Two sequences define the problem, and residues are counted along each chain as shown.

Target, the lipoprotein YedD from Enterobacteriaceae: MMKKLAIAGALMLLAGCAEVENYNKCCKNPRTRLAGRYWQTKGPQRALVSPEAIGSLIVTKEGDTLDCRQWQRVIALPGKLTLMSDSLTNVTVKRELYEIERDGNTIEYDGMTMERVARPTAECAAALEKAPLPTPLP

Starting binder, a 76-residue minibinder: MTMYEKADRIASIMERAGGEDNLNAAEMDEVDRLSNEVYRLFKEETGVKISQIKFDIQLNILIDMEVRERRRHHHQ

Co-folded model of the target and the binder:
């Protein structure tokens, strides 16, 4: 019998709607597959002031965030990735809450569809140089 | 590859790296791709309604448990 039955059995428990232990008590970090990454809109977003505007969400491995939106100027707002009930949420320093949903290689954030990118825009990078996040960029 | 084989591959990557926080860029890309595939297959094969965020959290817990078990066997 293959040693891989533990994973197979656990996945079948999820099929029966069983949940593994309380995530917050079991794991240090609820940031699964969002942290350590740069997220950016591609193309026009109805949630932004202009079709040419770009929205970015920068997330350090430690879960510190920058909500960075640019058009004619850059508006950059720091925050923290937080597990709220059963959703991952960016909580900004202004106490705004933006729930994050994932669909394959994209996320939905404040009405924006974002894809993973290798690096921030030059404009958001410049904002980070002026006001660094508490933890290192990925 | 089956859903289980893909999950096993994720566990191997995590074991080599020493955890999710230690993945390099290529490893993050591969784990992301495999995780998306496991989620898709899980939904297709079981019909369970679950958000991808919630599934990813549960899968990560299961992978962590598997890696810990593998380490116990290696240390004998």
């Amino acid at each position: 019998m293959m040693k891989k039955l533990a994973i197979a059995g656990a996945l079948m428990l999820l099929a029966g709607c069983a949940e593994v232990e309380n995530y917050n008590k079991c794991c240090k970090n609820p940031r699964t597959r969002l942290a350590g990454r740069y997220w950016q809109t591609k193309g026009p977003q109805r949630a932004l002031v202009s079709p040419e505007a770009i929205g970015s969400l920068i997330v350090t491995k430690e879960g510190d965030t920058l909500d960075c939106r640019q058009w004619q100027r850059v508006i950059a707002l720091p925050g923290k990735l937080t597990l709220m009930s059963d959703s991952l949420t960016n909580v900004t320093v202004k106490r705004e809450l933006y729930e994050i949903e994932r669909d394959g290689n994209t996320i939905e954030y404040d009405g924006m569809t974002m894809e993973r990118v290798a690096r921030p825009t030059a404009e958001c990078a410049a904002a980070l140089e002026k006001a660094p996040l508490p933890t290192p960029l990925p | 590859m089956t859903m289980y084989e893909k999950a096993d591959r994720i566990a191997s990557i995590m074991e080599r790296a020493g955890g999710e926080d230690n993945l390099n860029a290529a490893e993050m890309d591969e784990v992301d791709r495999l995780s998306n595939e496991v989620y898709r297959l899980f939904k297709e094969e079981t019909g369970v309604k679950i958000s991808q965020i919630k599934f990813d959290i549960q899968l990560n817990i299961l992978i962590d448990m598997e890696v810990r078990e593998r380490r116990r066997h290696h240390h004998q």

The structures and outcomes below are all computed, none measured; they are probable consequences according to a structural model, still awaiting experimental test. The binder is a bundle of three helices, and its modelled site on the target has three parts. The first is a greasy helix, from Ile7 to Ala15. The second is a strongly basic patch, where target Arg33, Arg37, Arg102 and Arg116 lie close together. The third is the loop from Cys27 to Thr32. As in other bacterial lipoproteins, the residues ahead of Cys17 resemble a signal peptide that is normally removed, so contacts there may not be available on the mature protein.

The first round makes D32T/Q52N, in binder helices 2 and 3. The variant scores far below the starting design, which stays in place. Binder Asp32 forms salt bridges with target Arg33, Arg37 and Arg116, while Gln52 touches Arg102 and hydrogen-bonds to the backbone of Gly104. The model no longer places the variant confidently, so its new contacts cannot be read. Threonine has no charge to offer the arginines, which probably contributes.

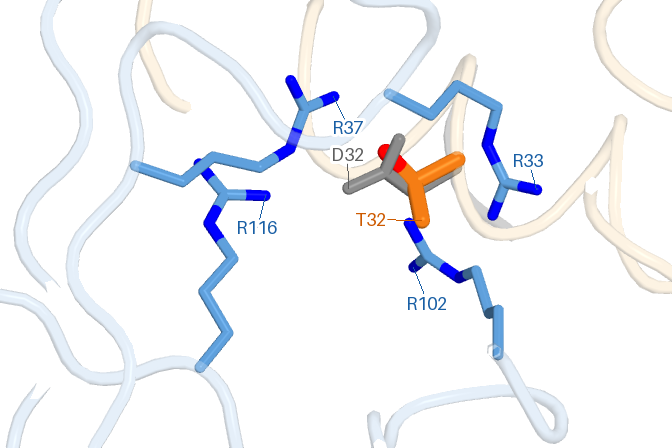
D32T in the binder, laid onto the earlier design's pose, with target Arg33, Arg37, Arg102 and Arg116. Throughout, dashed lines are the polar contacts of just the one model drawn; some don't hold up in repeat predictions, and the text doesn't count them.

The next round tests D32W/K54Y on the same starting design. The pair is strongly disfavored by the calculation and is dropped. Asp32 again loses its charge, and Lys54 on helix 3 gives up a salt bridge with target Glu19. With no reliable pose to inspect, the likeliest reading is that two neutral aromatics cannot replace two charged partners.

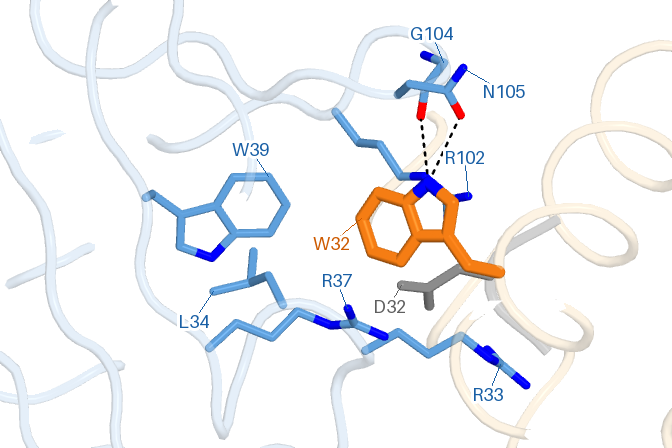
D32W in the binder, with target Arg33, Leu34, Arg37, Trp39, Arg102, Gly104 and Asn105.

In the third round the replacements are T46I/D56A. Predicted affinity falls sharply, and the starting design remains the best design so far. Thr46, at the end of helix 2, rests against target Ala15; Asp56, on helix 3, forms a salt bridge with target Arg33. Alanine cannot form that bridge, a plausible part of the loss, though the variant's binding mode is unresolved and the effect of T46I cannot be separated.

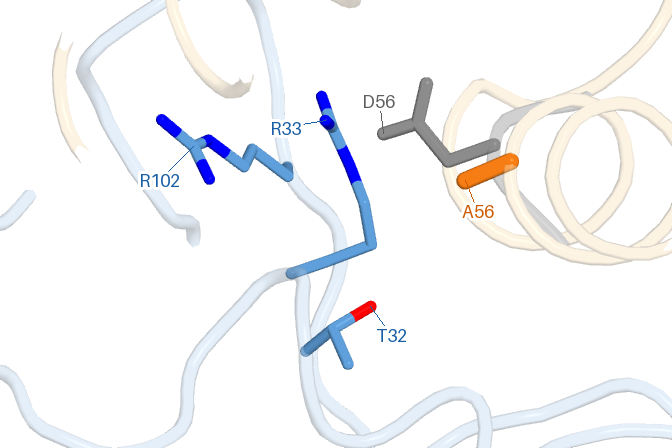
D56A in the binder, with target Thr32, Arg33 and Arg102.

D32E/I61T comes next, again on the starting design. It scores far below it and is not kept. Glutamate preserves the negative charge at position 32 but is longer than aspartate, so charge alone may not satisfy the arginines. Ile61, on helix 3, lies against target Tyr23, Cys26 and Cys27, and threonine offers less greasy surface there. Without a dependable pose, the two effects cannot be told apart.

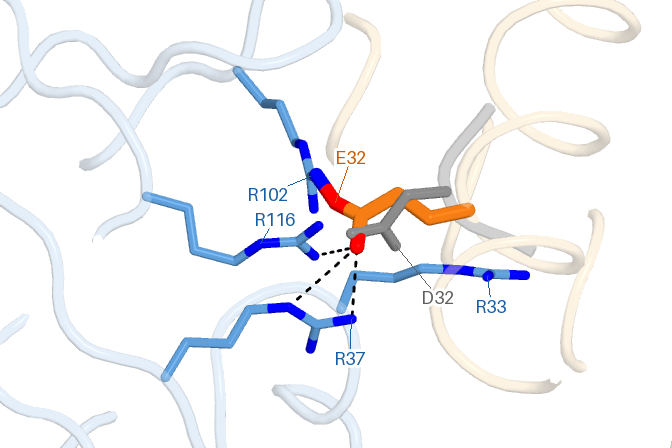
D32E in the binder, with target Arg33, Arg37, Arg102 and Arg116.

The fifth round pairs D32Q with I61Y. This combination is heavily disfavored by the calculation, leaving the starting design unchanged. Glutamine is polar but neutral, so the salt bridges from position 32 to target Arg33, Arg37 and Arg116 cannot form, which probably hurts. What tyrosine does beside target Tyr23 and the two cysteines stays unknown, because the modelled placement is uncertain.

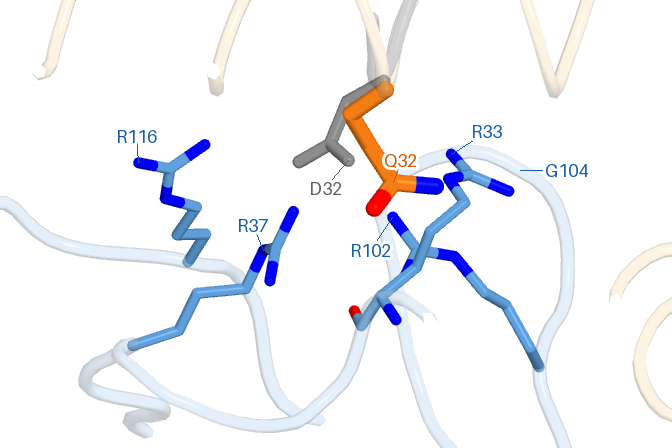
D32Q in the binder, laid onto the earlier design's pose, with target Arg33, Arg37, Arg102, Gly104 and Arg116.

V48F/I53R is then tried, in the loop between helices 2 and 3 and on helix 3 itself. The result lies far below the starting design and is set aside. Val48 touches target Ala15, and Ile53 sits against target Leu88, Glu101 and Arg102. An arginine at 53 brings positive charge toward Arg102, a likely source of repulsion, although Glu101 is also near and the variant's pose is not trustworthy.

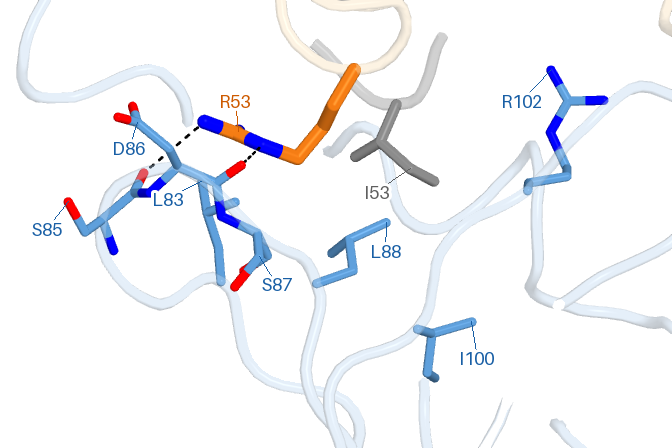
I53R in the binder, with target Leu83, Ser85, Asp86, Ser87, Leu88, Ile100 and Arg102.

Round seven applies D29Q/T46V to helix 2. Predicted affinity drops by a large margin, and the design is not carried forward. Asp29 starts with a salt bridge to target Arg116; Gln29 has only slight contact with that residue, and Val46 holds no stable contact. Asp32 also loses its salt bridge and backbone hydrogen bond to Arg33. Binder Glu20 and Ser35 gain polar contacts with Arg33, but these do not compensate. The missing charge at 29 is the simplest explanation.

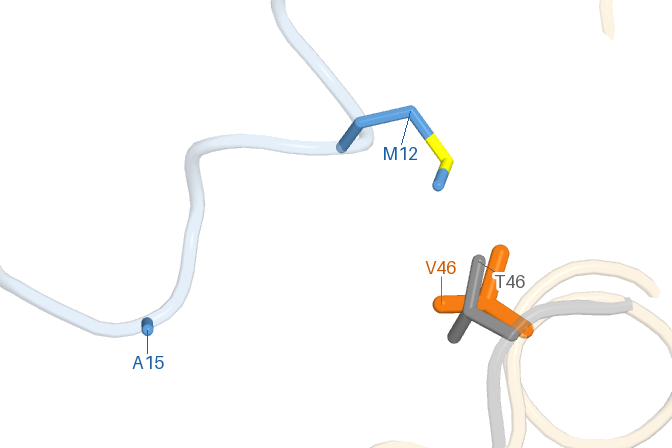
T46V in the binder, with target Met12 and Ala15.

Two trimmed side chains on helix 3, I53V/K54A, make up the following round. The variant scores far below the starting design, which is retained. Val53 keeps target Leu88 but loses Glu101 and Arg102, while Ala54 gives up the salt bridge with Glu19 and makes only marginal contact with Asp86. Asn36 trades away its hydrogen bond to Arg33 as Ser35 gains one. The smaller side chains probably leave too little contact.

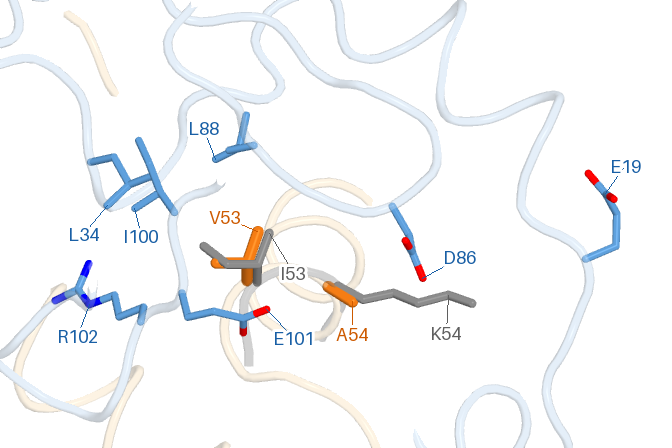
I53V and K54A in the binder, with target Glu19, Leu34, Asp86, Leu88, Ile100, Glu101 and Arg102.

The ninth round introduces S35E/N36Y, adjacent replacements on helix 2. The calculation strongly disfavors them, and neither is kept. Glu35 does add a salt bridge with target Arg33. Tyr36, however, loses Asn36's hydrogen bonds to Arg33 and Asn105, bonding to Asp103 instead, and Asp32 exchanges its Arg33 salt bridge for one with Arg102. A bulky tyrosine may disturb this crowded patch, so an added charge is no gain if it accompanies the loss of existing contacts.

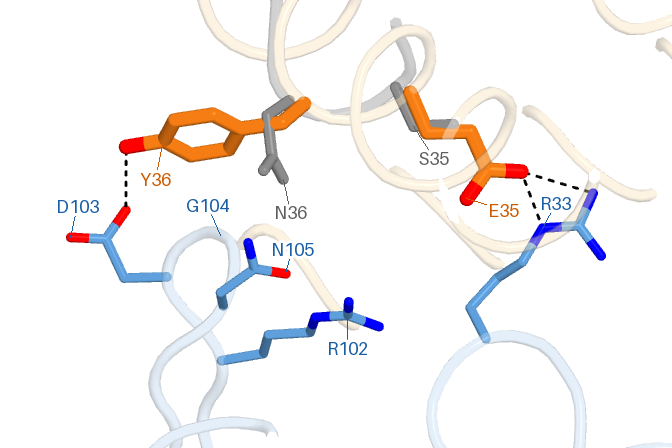
S35E and N36Y in the binder, with target Arg33, Arg102, Asp103, Gly104 and Asn105.

Y4E/I61E places glutamates on helix 1 and helix 3 of the starting design. The pair scores above it and becomes the best design so far. Tyr4 had touched target Ala8 and Leu11; Glu4 reaches Lys4, Leu5 and Ala8, and its side chain hydrogen-bonds to the backbone of Ala8. Ile61's contacts with Tyr23, Cys26 and Cys27 shrink to Cys27, but Glu61 gains a hydrogen bond to the backbone of Lys28. Acidic side chains plausibly suit these lysine-containing stretches, though the two contributions are not separated.

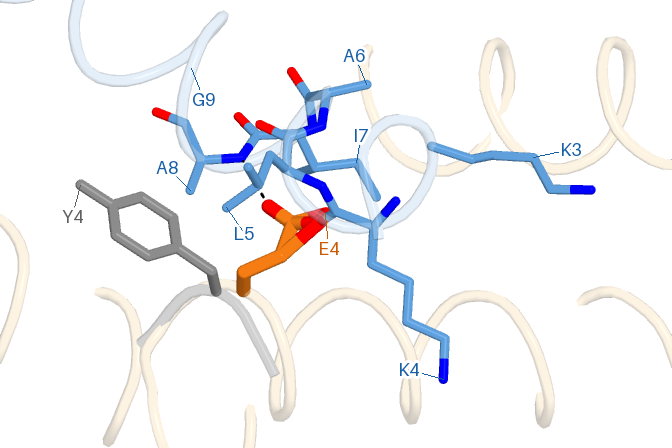
Y4E in the binder, with target Lys3, Lys4, Leu5, Ala6, Ile7, Ala8 and Gly9.

M3I/A25K is built on that new best design. It falls far below its parent, so the glutamate pair stands without it. Met3 has only light contact with target Ala8, Leu11 and Met12, and Ile3 settles against Ala8. Lys25, on helix 2, brings a positive charge close to Arg116, a probable source of repulsion. Glu20 also loses its contacts with Asn29 and Thr32, and a few new greasy contacts elsewhere do not make up the difference.

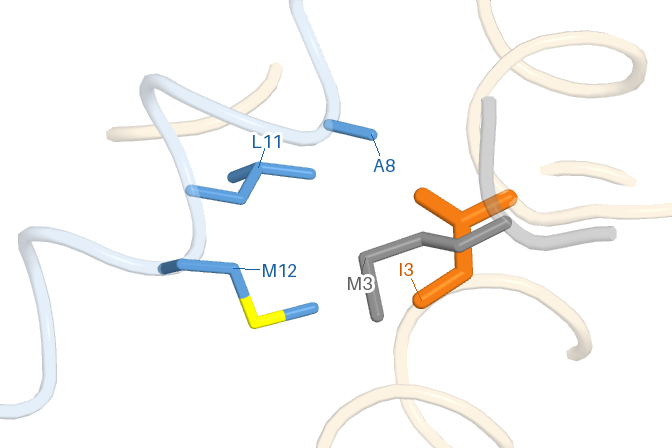
M3I in the binder, with target Ala8, Leu11 and Met12.

Round twelve makes N60R/I63V on helix 3. Predicted affinity rises, and the variant becomes the best design so far, now holding four replacements. Asn60 touches only target Thr32; Arg60 reaches Asn29 as well and hydrogen-bonds to Thr32. Position 63 makes the same faint contact with Ile7 before and after. Asp64 exchanges a salt bridge with Lys28 for a hydrogen bond to Asn29. Arginine's greater length offers a likely reason for the gain, but the contacts do not prove that it acts alone.

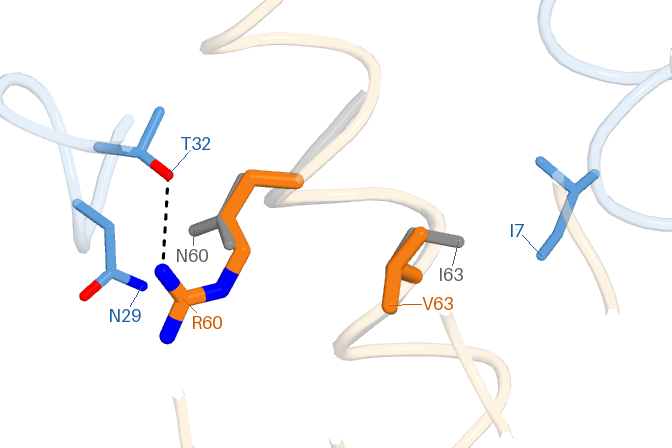
N60R and I63V in the binder, with target Ile7, Asn29 and Thr32.

D29P/D32Y replaces both helix 2 aspartates in the improved design. It is disfavored by a wide margin, and its parent is kept. Asp29 pairs with target Arg116, and Asp32 with Arg33, Arg37 and Arg116. Both negative charges disappear, and proline tends to disrupt a helix; either could contribute to the failure to find a well-defined pose.

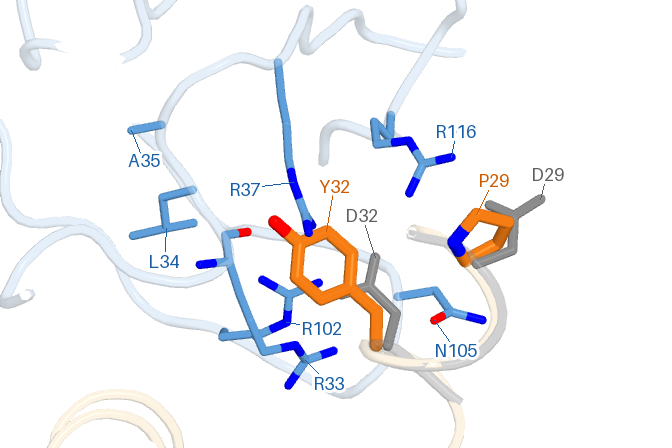
D29P and D32Y in the binder, laid onto the earlier design's pose, with target Arg33, Leu34, Ala35, Arg37, Arg102, Asn105 and Arg116.

D21L/M28F follows, in the loop before helix 2 and on that helix. The variant scores far below the best design so far and is discarded. Asp21 lies against target Lys61 and hydrogen-bonds to it through its own backbone, while Met28 touches Arg37 and Arg116. Leucine removes a negative charge beside a lysine, which may matter, but the uncertain pose leaves the share due to phenylalanine open.

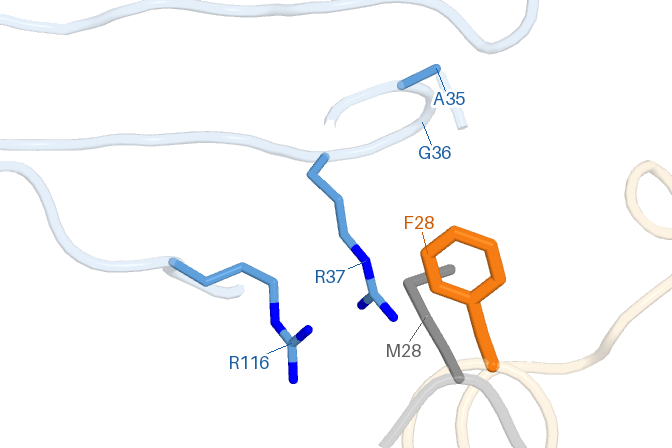
M28F in the binder, with target Ala35, Gly36, Arg37 and Arg116.

The next round combines D32N with R60E, the latter reversing the charge at a position changed earlier. Predicted affinity falls steeply, and the parent design stays. Asparagine is close to aspartate in size but neutral, so it cannot supply the salt bridges to target Arg33, Arg37 and Arg116. That is a likely contributor; Glu60 also replaces the arginine that touches Asn29 and Thr32, and no confident placement separates the two.

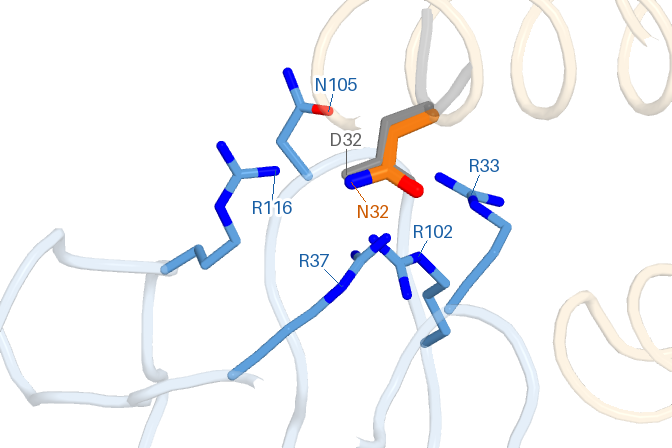
D32N in the binder, laid onto the earlier design's pose, with target Arg33, Arg37, Arg102, Asn105 and Arg116.

E20Q/N36Q introduces two glutamines, in the loop before helix 2 and on helix 2. The calculation puts this variant far below the best design so far, and it goes no further. Glu20 hydrogen-bonds to target Thr32 and to the backbone of Arg33; Asn36 hydrogen-bonds to Arg33 and Asn105. Glutamine is neutral at 20 and longer at 36, and either change may upset the fit. The model gives no clear pose to decide between them.

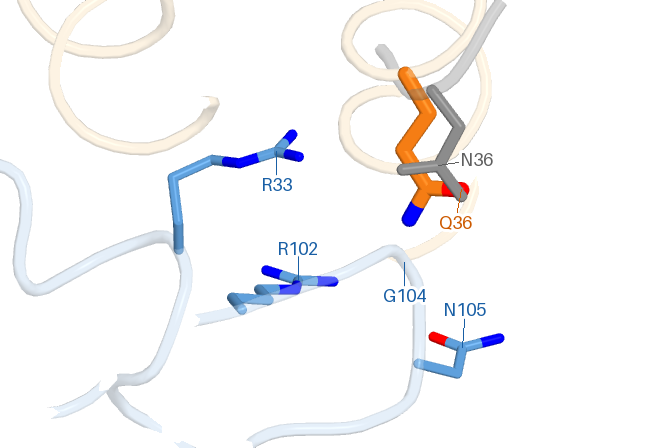
N36Q in the binder, with target Arg33, Arg102, Gly104 and Asn105.

The overall best is therefore the design carrying Y4E/I61E/N60R/I63V, which scores far above the starting design.

Final binder: MTMEEKADRIASIMERAGGEDNLNAAEMDEVDRLSNEVYRLFKEETGVKISQIKFDIQLRELVDMEVRERRRHHHQ

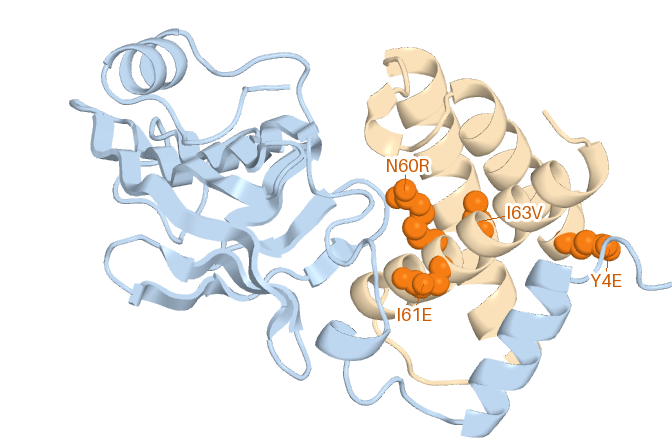
The whole final complex, with the target in pale blue, the binder in pale orange and the side chains that differ from the start as orange spheres.

Taken together, the predictions favor a binder that meets this target's basic patch with acids on helix 2. Position 32 is the clearest case: Thr, Trp, Glu, Gln, Tyr and Asn all score far below Asp, although each arrives with a second replacement. Asp29 and Asp56 appear to want the same negative charge, and Asn36 a compact polar side chain. Glu20 is best left alone, as are Ile53, which touches both greasy and charged target residues, and Lys54, which pairs with Asp86 in the final model.

Toward the target's first residues and its Cys27–Thr32 loop, the predictions favor Glu4, Glu61 and Arg60, with credit shared within each pair. At 61, Thr and Tyr fail only alongside changes to Asp32, so they are not excluded. Phe42, Thr46, Val48, Phe55 and Leu62 cover the greasy helix, where modest side chains meet small alanines; the tests at 46 and 48 are too entangled to rank alternatives. The main things to avoid are neutral side chains at 29 and 32, added positive charge near Arg102 or Arg116, and any new contact that comes at the expense of the arginine network.